Engineer: The site on this Methylobacterium DUF6894 domain-containing protein mixes acidic side chains with hydrophobic ones, so an antibody Fv must cover greasy surface while accommodating negative charge.

The target is: MPQRYFFRLVHAETVIEDPTGVVADDLDQALVEALAAIAELRTEGELPGDAGDWQLEIKDEAGILLSTLHLD

The starting Fv is: VH: EVQLVQSGAEVKKPGESLRISCKGSGYTSDYYDITWVRQMPGKGLEWMGRIYMRNSKTNYSPSFQGHVTISADKSISTAYLQWSSLKASDTAMYYCARGDVWNPYLFEYWGQGTLVTVSS VL: DIQMTQSPSSLSASVGDRVTITCRASQSIRYYANWYQQKPGKAPKLLIYAADRLQSGVPSRFSGSGSGTDFTLTISSLQPEDFATYYCQQGSRRPPVTFGQGTKVEIK

Predicted structure:
């Protein structure tokens, strides 16, 4: 069942939030969408070359944290 | 609340330059895109391109690449659409709209439009 | 490029009518189809996103359906304020962004 997922990408004091949310079939597809956005940010140079220690948080519409991934 | 406020209507002659603006407010982050959309009189909506506000990186529609310039001044939350030499065929309504890094092509917020009229 | 072909280009209807507008993508966009309403002299307004999800503040008489390449916007009981032009839009992460040609809904 598709639902809205909210992403939050965090490194030190930098936070990249998703105020609108992304609709995806399930959590796995939500992750695919988030990683596509992160890949674009890396290609544009928005994530520094030392992009280790970034964390991706995925929440549902109720604000419940569904997943946290550490990104290298 | 997110708002996009565009500059006022313009009446120009062919060959003149023009820059119109789209100023945003109410944002919680500077990780967002501004898209420009053209609507020729009596016609549909045409995506012109987008600019990522944080670093001013642009993506243009192939139909508009080389014909307009999209730019930004992040310090005042303002995106620009610019012509170096206007043509009568540039007569149209121009809208800005907001996407973000997570939803670049979902346009929840729109500016009010800027009418550009180019005539001899 | 993903083309969005919208049908019909215009229609005439009376208040209370059920209105159906269709949109076909030239390639699958899964469920990433959006619908906008535009009234004369006004900016477009988002109605439906992700094929069938109603935007906050949009009346429940509007609904969307479809996936893949075929999408439908339905107005269950047309109201006077619904006379406008409607656009579908491919919202997938595959630029360029494209809109359907528009469907003008006019009073009969």
């Amino acid at each position: 069942m598709p639902q809205r997922y909210f992403f939050r990408l965090v490194h030190a004091e930098t936070v990249i939030e998703d105020p609108t949310g992304v609709v995806a079939d399930d959590l796995d597809q939500a992750l695919v969408e988030a990683l596509a956005a992160i890949a674009e940010l890396r290609t544009e140079g928005e994530l520094p070359g030392d992009a280790g220690d970034w964390q991706l948080e995925i929440k549902d519409e109720a604000g419940i944290l569904l997943s946290t991934l550490h990104l290298d | 609340e997110v708002q996009l406020v565009q500059s006022g209507a313009e009446v120009k002659k062919p060959g003149e330059s023009l820059r119109i603006s789209c100023k945003g407010s109410g944002y919680t982050s500077d990780y967002y895109d501004i898209t420009w959309v053209r609507q020729m009189p009596g016609k549909g909506l045409e995506w012109m391109g987008r600019i990522y506000m944080r670093n001013s990186k642009t993506n243009y529609s192939p139909s508009f690449q080389g014909h307009v310039t999209i730019s930004a001044d992040k310090s005042i939350s303002t995106a620009y659409l610019q012509w170096s030499s206007l043509k009568a065929s540039d007569t149209a309504m121009y809208y800005c709209a907001r996407g973000d890094v997570w939803n670049p092509y979902l346009f929840e917020y729109w500016g009010q439009g800027t009418l550009v009229t180019v005539s001899s | 490029d993903i083309q969005m072909t919208q049908s019909p280009s215009s229609l005439s209807a009376s208040v209370g009518d059920r209105v159906t507008i269709t949109c076909r993508a030239s390639q699958s966009i899964r469920y990433y189809a959006n619908w906008y309403q535009q009234k004369p002299g006004k900016a477009p307004k988002l109605l439906i996103y992700a094929a069938d999800r109603l935007q906050s503040g949009v009346p429940s008489r509007f609904s969307g359906s479809g996936s893949g390449t075929d999408f439908t916007l339905t107005i269950s009981s047309l109201q006077p304020e619904d006379f406008a032009t409607y656009y579908c839009q491919q919202g997938s992460r595959r630029p360029p962004v494209t809109f359907g040609q528009g469907t003008k809904v006019e009073i009969k």

H: and L: mark heavy- and light-chain residues, numbered sequentially along each chain, and target residues have no prefix. What kind of evidence do we have?

Analyst: Every structure and binding outcome here is computed, and none is measured. Each design is compared with its parent, the best design so far.

Engineer: What does H:E108Y/L:R30D do, in CDR-H3 and CDR-L1?

Analyst: Predicted affinity is about the same. H:E108 gives up its hydrogen bond to T20, and L:R30 its salt bridge with D25 and hydrogen bond to Q29. Neither replacement makes steady contact. Elsewhere, L:Y31 and L:Y32 lose some contact, while H:N103 gains a hydrogen bond to D18 and H:L106 meets T20, which may compensate. The parent stays.

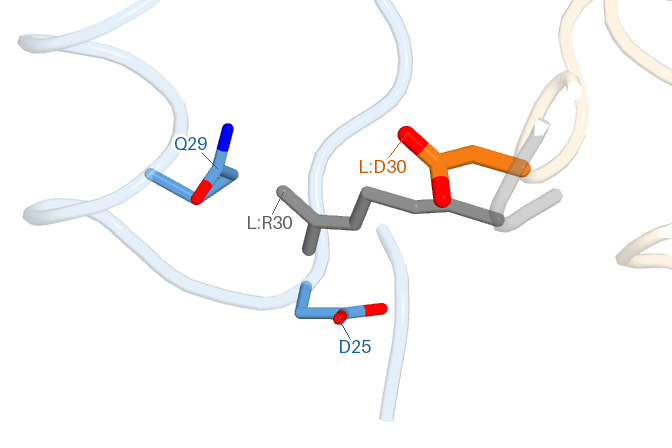
L:R30D beside D25 and Q29, with the old side chain gray, the new one orange and target residues blue. Only one of the repeated predictions is pictured each time, with dashes for its possible hydrogen bonds; the text goes by what most predictions agree on, which may be fewer bonds.

Engineer: And H:N55Y/H:R98I, in CDR-H2 and CDR-H3?

Analyst: The pair is predicted to be tolerated, with no gain, and is not kept. Tyrosine still lies against E46 but lacks the asparagine's hydrogen bond to the E44 backbone. Neither residue at H:98 steadily touches the target.

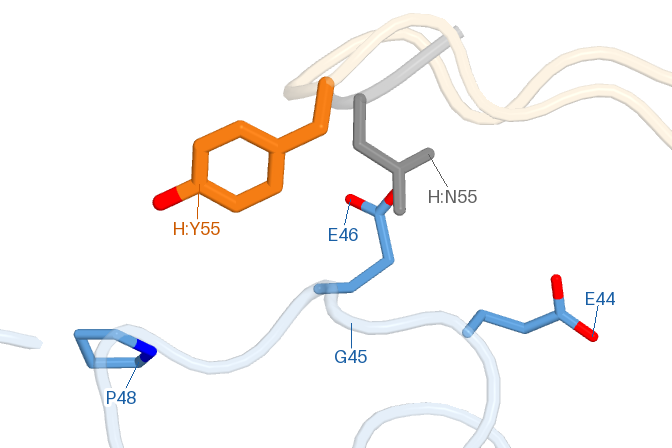
H:N55Y with E44, G45, E46 and P48.

Engineer: What about H:W102K/H:N103Y, both in CDR-H3?

Analyst: Predicted affinity falls sharply, and the complex cannot be placed reliably. In the parent, H:W102 nestles among F7, L9, I16, A34, A37 and I38, where strands meet a helix, and H:N103 hydrogen-bonds to the G21 backbone. Lysine is probably a poor substitute for a broad ring in that hydrophobic pocket, though the tyrosine may share the blame.

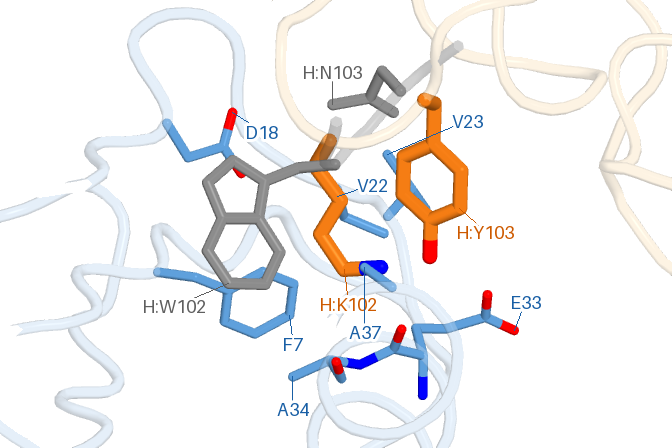
H:W102K/H:N103Y laid onto the parent's pose, with F7, D18, V22, V23, E33, A34 and A37.

Engineer: How does H:R98L/L:R30Y fare?

Analyst: Predicted affinity holds level, so the parent remains. H:98 still has no steady partner, and tyrosine at L:30 drops the contacts with D25 and Q29. Those again look dispensable in this setting.

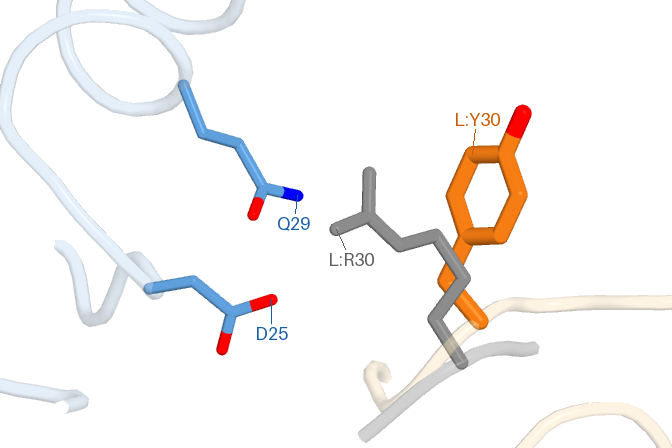
L:R30Y with D25 and Q29.

Engineer: And H:R98Y with L:R93S, in CDR-L3?

Analyst: That design is inferior by the score, and its pose is uncertain. L:R93 normally rests on A37 and forms a salt bridge with E40 on the helix, which serine is too short and uncharged to reproduce. Since H:98 accepts other replacements, I suspect L:R93S, but it is not isolated.

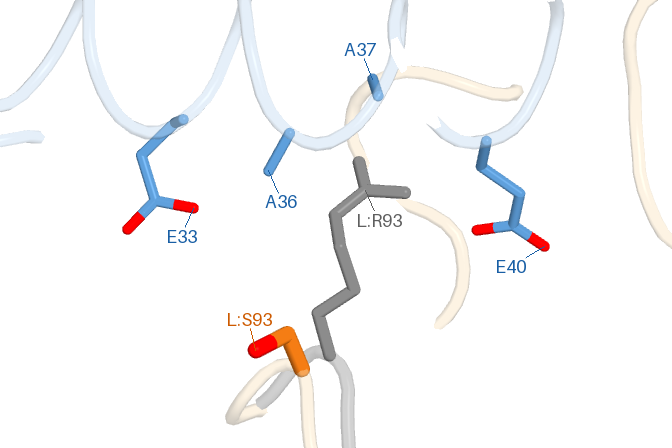
L:R93S with E33, A36, A37 and E40.

Engineer: What happens with H:Y31E, in CDR-H1, plus L:R30Y?

Analyst: Predicted affinity is lower, and no dependable pose emerges. The parent's H:Y31 covers T14 and I16 on a strand. L:R30Y is tolerated in an earlier design, so the likelier cause is trading that ring for a negative charge on an already acidic target.

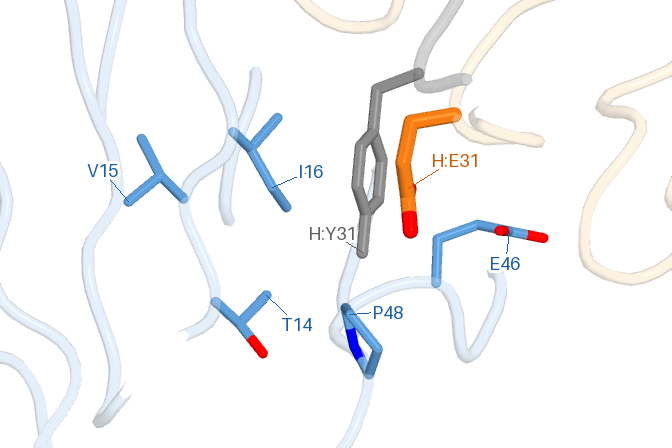
H:Y31E with T14, V15, I16, E46 and P48.

Engineer: What about L:R53Y alone, in CDR-L2?

Analyst: Predicted affinity rises, and this becomes the parent. Arginine touches V23 and forms a salt bridge with E61. Tyrosine gives up the bridge, keeps V23 and adds packing against R4. A neutral ring plausibly suits this spot better than a positive charge near the target's own arginine.

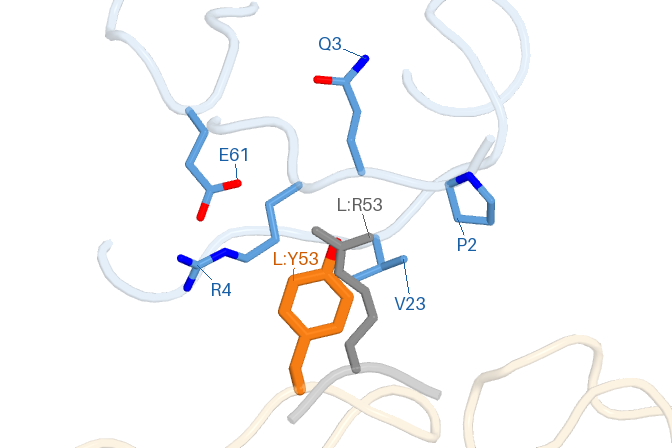
L:R53Y with P2, Q3, R4, V23 and E61.

Engineer: Next, H:N103I with the framework change L:Y49W?

Analyst: Together they are expected to reduce affinity. Isoleucine touches V22 but cannot make the side-chain hydrogen bond to the G21 backbone. Tryptophan lies against R4, T20 and V23, but loses the tyrosine's hydrogen bond to R4. The added packing apparently fails to repay the lost polar contacts.

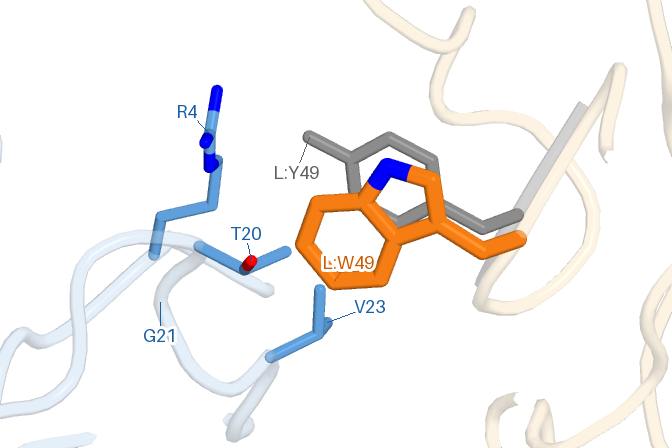
L:Y49W with R4, T20, G21 and V23.

Engineer: And H:R54G, in CDR-H2, with L:R93Y?

Analyst: The combination is predicted to be damaging. H:R54 only grazes E46 and P48 in this parent, and glycine still brushes E46. The clearer loss is at L:93, where tyrosine holds neither A37 nor E40, although glycine could also loosen its loop.

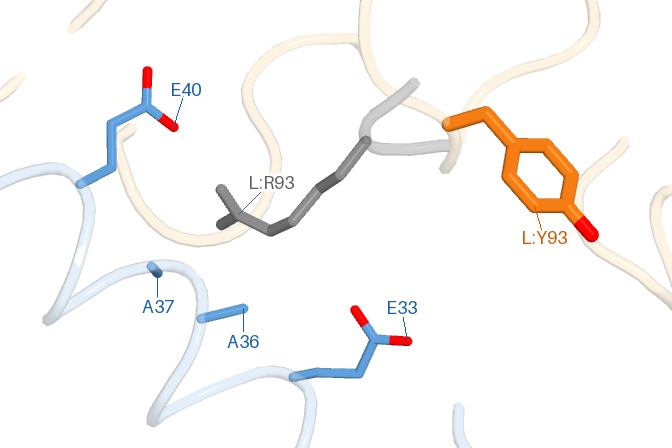
L:R93Y with E33, A36, A37 and E40.

Engineer: What does L:R30Y/L:R93Y give?

Analyst: Predicted affinity is much lower, with no trustworthy pose. The arginines that pair with D25 and E40 are both gone. Perhaps L:R30 is expendable only while the other contacts hold, so losing both leaves the light chain poorly anchored.

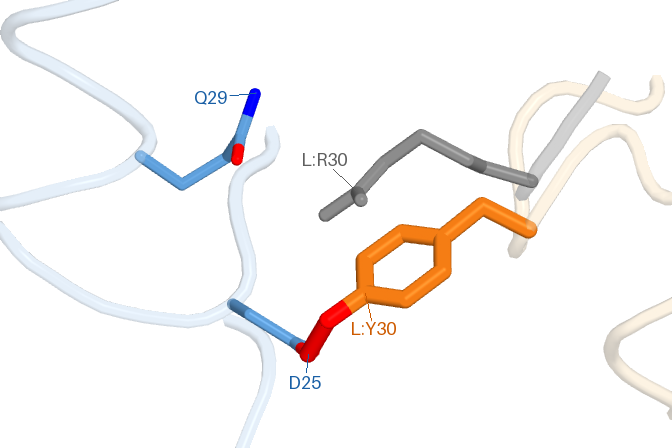
L:R30Y with D25 and Q29.

Engineer: How about H:N103Y/L:R30G?

Analyst: Predicted affinity falls. Tyrosine leans on T20 instead of hydrogen-bonding to G21, and glycine abandons D25 and Q29. H:W102 also loses I16, and L:Y31 loses V23 and A24. Either change could be responsible, but as with isoleucine, a hydrophobic replacement at H:103 accompanies a setback.

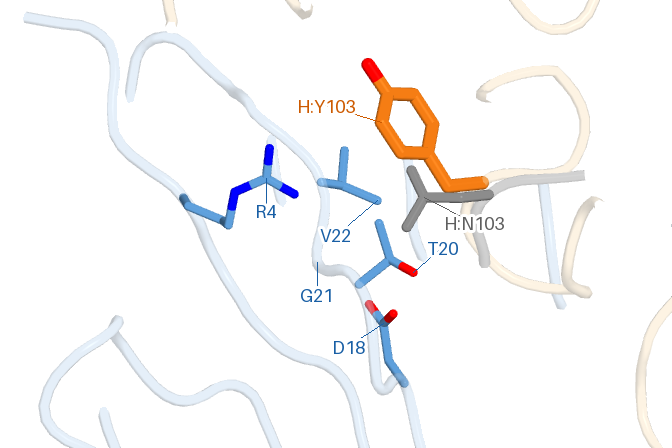
H:N103Y with R4, D18, T20, G21 and V22.

Engineer: And H:N55D with H:V101I, in CDR-H3?

Analyst: This one is inferior by the score. Isoleucine keeps the valine's contact with L41 and adds I16, and L:R93 gains a salt bridge with E33. Aspartate, however, loses the hydrogen bond to the E44 backbone and puts negative charge beside E44 and E46. Since tyrosine also loses that bond and is tolerated, repulsion is the more plausible cost.

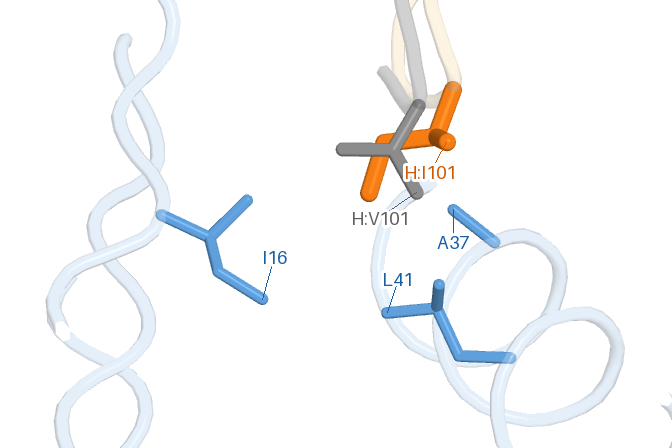
H:V101I with I16, A37 and L41.

Engineer: What about H:N55S with H:D100N, in CDR-H3?

Analyst: The pair is expected to enhance affinity and is carried forward. Serine keeps the hydrogen bond to the E44 backbone and adds hydrogen bonds with E46, including through its own backbone. Asparagine at H:100 only skims D18, P19 and T20, but removes a negative charge close to D18. L:Y32 gains V22, while H:W102 and L:Y31 shed some contact. Better hydrogen bonding and less repulsion could both contribute.

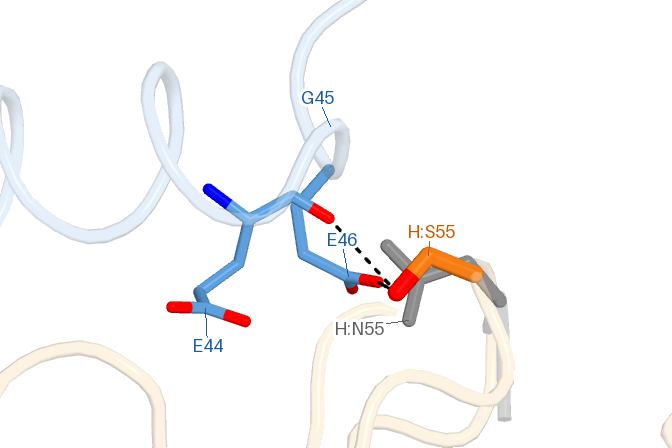
H:N55S with E44, G45 and E46.

Engineer: And L:Y32K, in CDR-L1, with L:Y53F?

Analyst: Predicted affinity is lower. L:Y32 lies against V22 and E33 and hydrogen-bonds to E33, whereas lysine offers only a salt bridge to E33. Phenylalanine keeps R4 and V23 and extends to P2 and Q3. The lost ring at L:32 seems the likelier cause, though contacts also shift elsewhere and the missing hydroxyl at L:53 might matter.

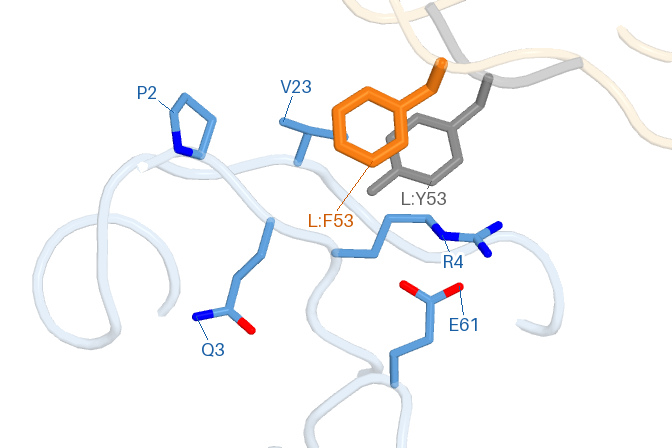
L:Y53F with P2, Q3, R4, V23 and E61.

Engineer: What does H:D33T, in CDR-H1, do with H:N103Q?

Analyst: The pair is predicted to be advantageous and is kept. Glutamine preserves the hydrogen bond to the G21 backbone and, being longer, also hydrogen-bonds to D18 and touches V22. H:33 has no steady contact before or after, though shedding its negative charge may help. H:R50 gains a salt bridge with E44 and H:N100 a hydrogen bond to D18, while H:W102 loses its bond to the E17 backbone. The credit cannot be divided between the changes.

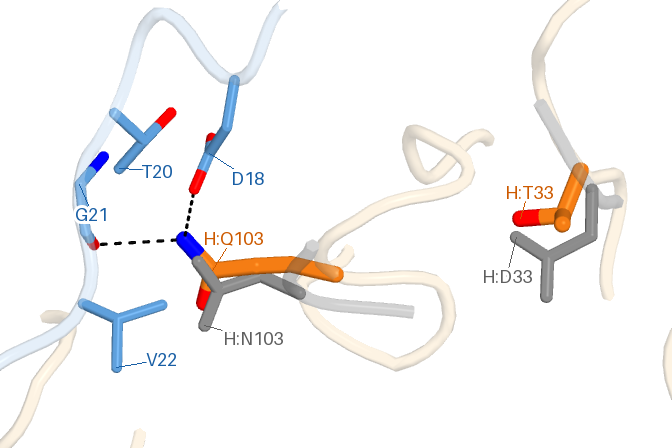
H:N103Q and H:D33T with D18, T20, G21 and V22.

Engineer: Which design is best overall?

Analyst: That last one, carrying H:D33T/H:N55S/H:D100N/H:N103Q/L:R53Y. Its predicted affinity is far higher than the start's, and its interface is modelled with confidence.

Its sequence is: VH: EVQLVQSGAEVKKPGESLRISCKGSGYTSDYYTITWVRQMPGKGLEWMGRIYMRSSKTNYSPSFQGHVTISADKSISTAYLQWSSLKASDTAMYYCARGNVWQPYLFEYWGQGTLVTVSS VL: DIQMTQSPSSLSASVGDRVTITCRASQSIRYYANWYQQKPGKAPKLLIYAADYLQSGVPSRFSGSGSGTDFTLTISSLQPEDFATYYCQQGSRRPPVTFGQGTKVEIK

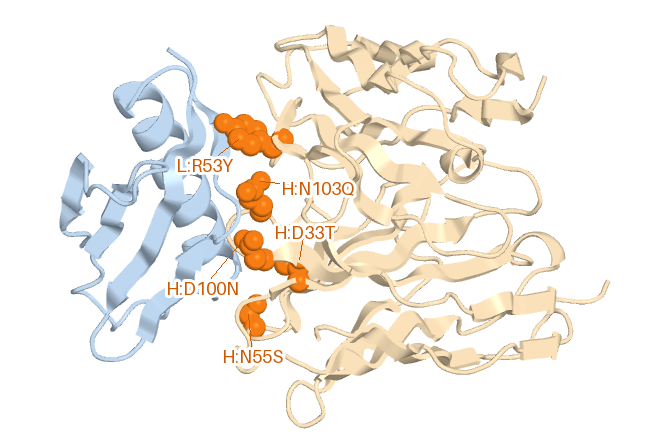
The whole final complex, with the target pale blue, the binder pale orange and side chains that differ from the start as orange spheres.

Engineer: So what does this target want from a binder?

Analyst: The predictions favor a large aromatic at H:102 in the pocket between strands and helix, flanked by tyrosines: H:Y31 on T14 and I16, L:Y32 on V22 and E33, L:Y49 hydrogen-bonded to R4, and L:Y53 against R4 and V23. They favor arginine facing the helix's E40, at L:93 and apparently at the unvaried H:50. Beside the acidic residues they favor neutral hydrogen-bonding side chains: serine at H:55 for E44 and E46, asparagine at H:100 for D18, and glutamine at H:103 for D18 and the G21 backbone. H:98 and, in some settings, L:30 are more forgiving.

They argue against acids at H:31, H:55 or H:100, hydrophobic replacements at H:103, and lysine in place of the rings at H:102 or L:32. Only L:R53Y appears on its own, so the other preferences are inferences from paired changes and modelled contacts.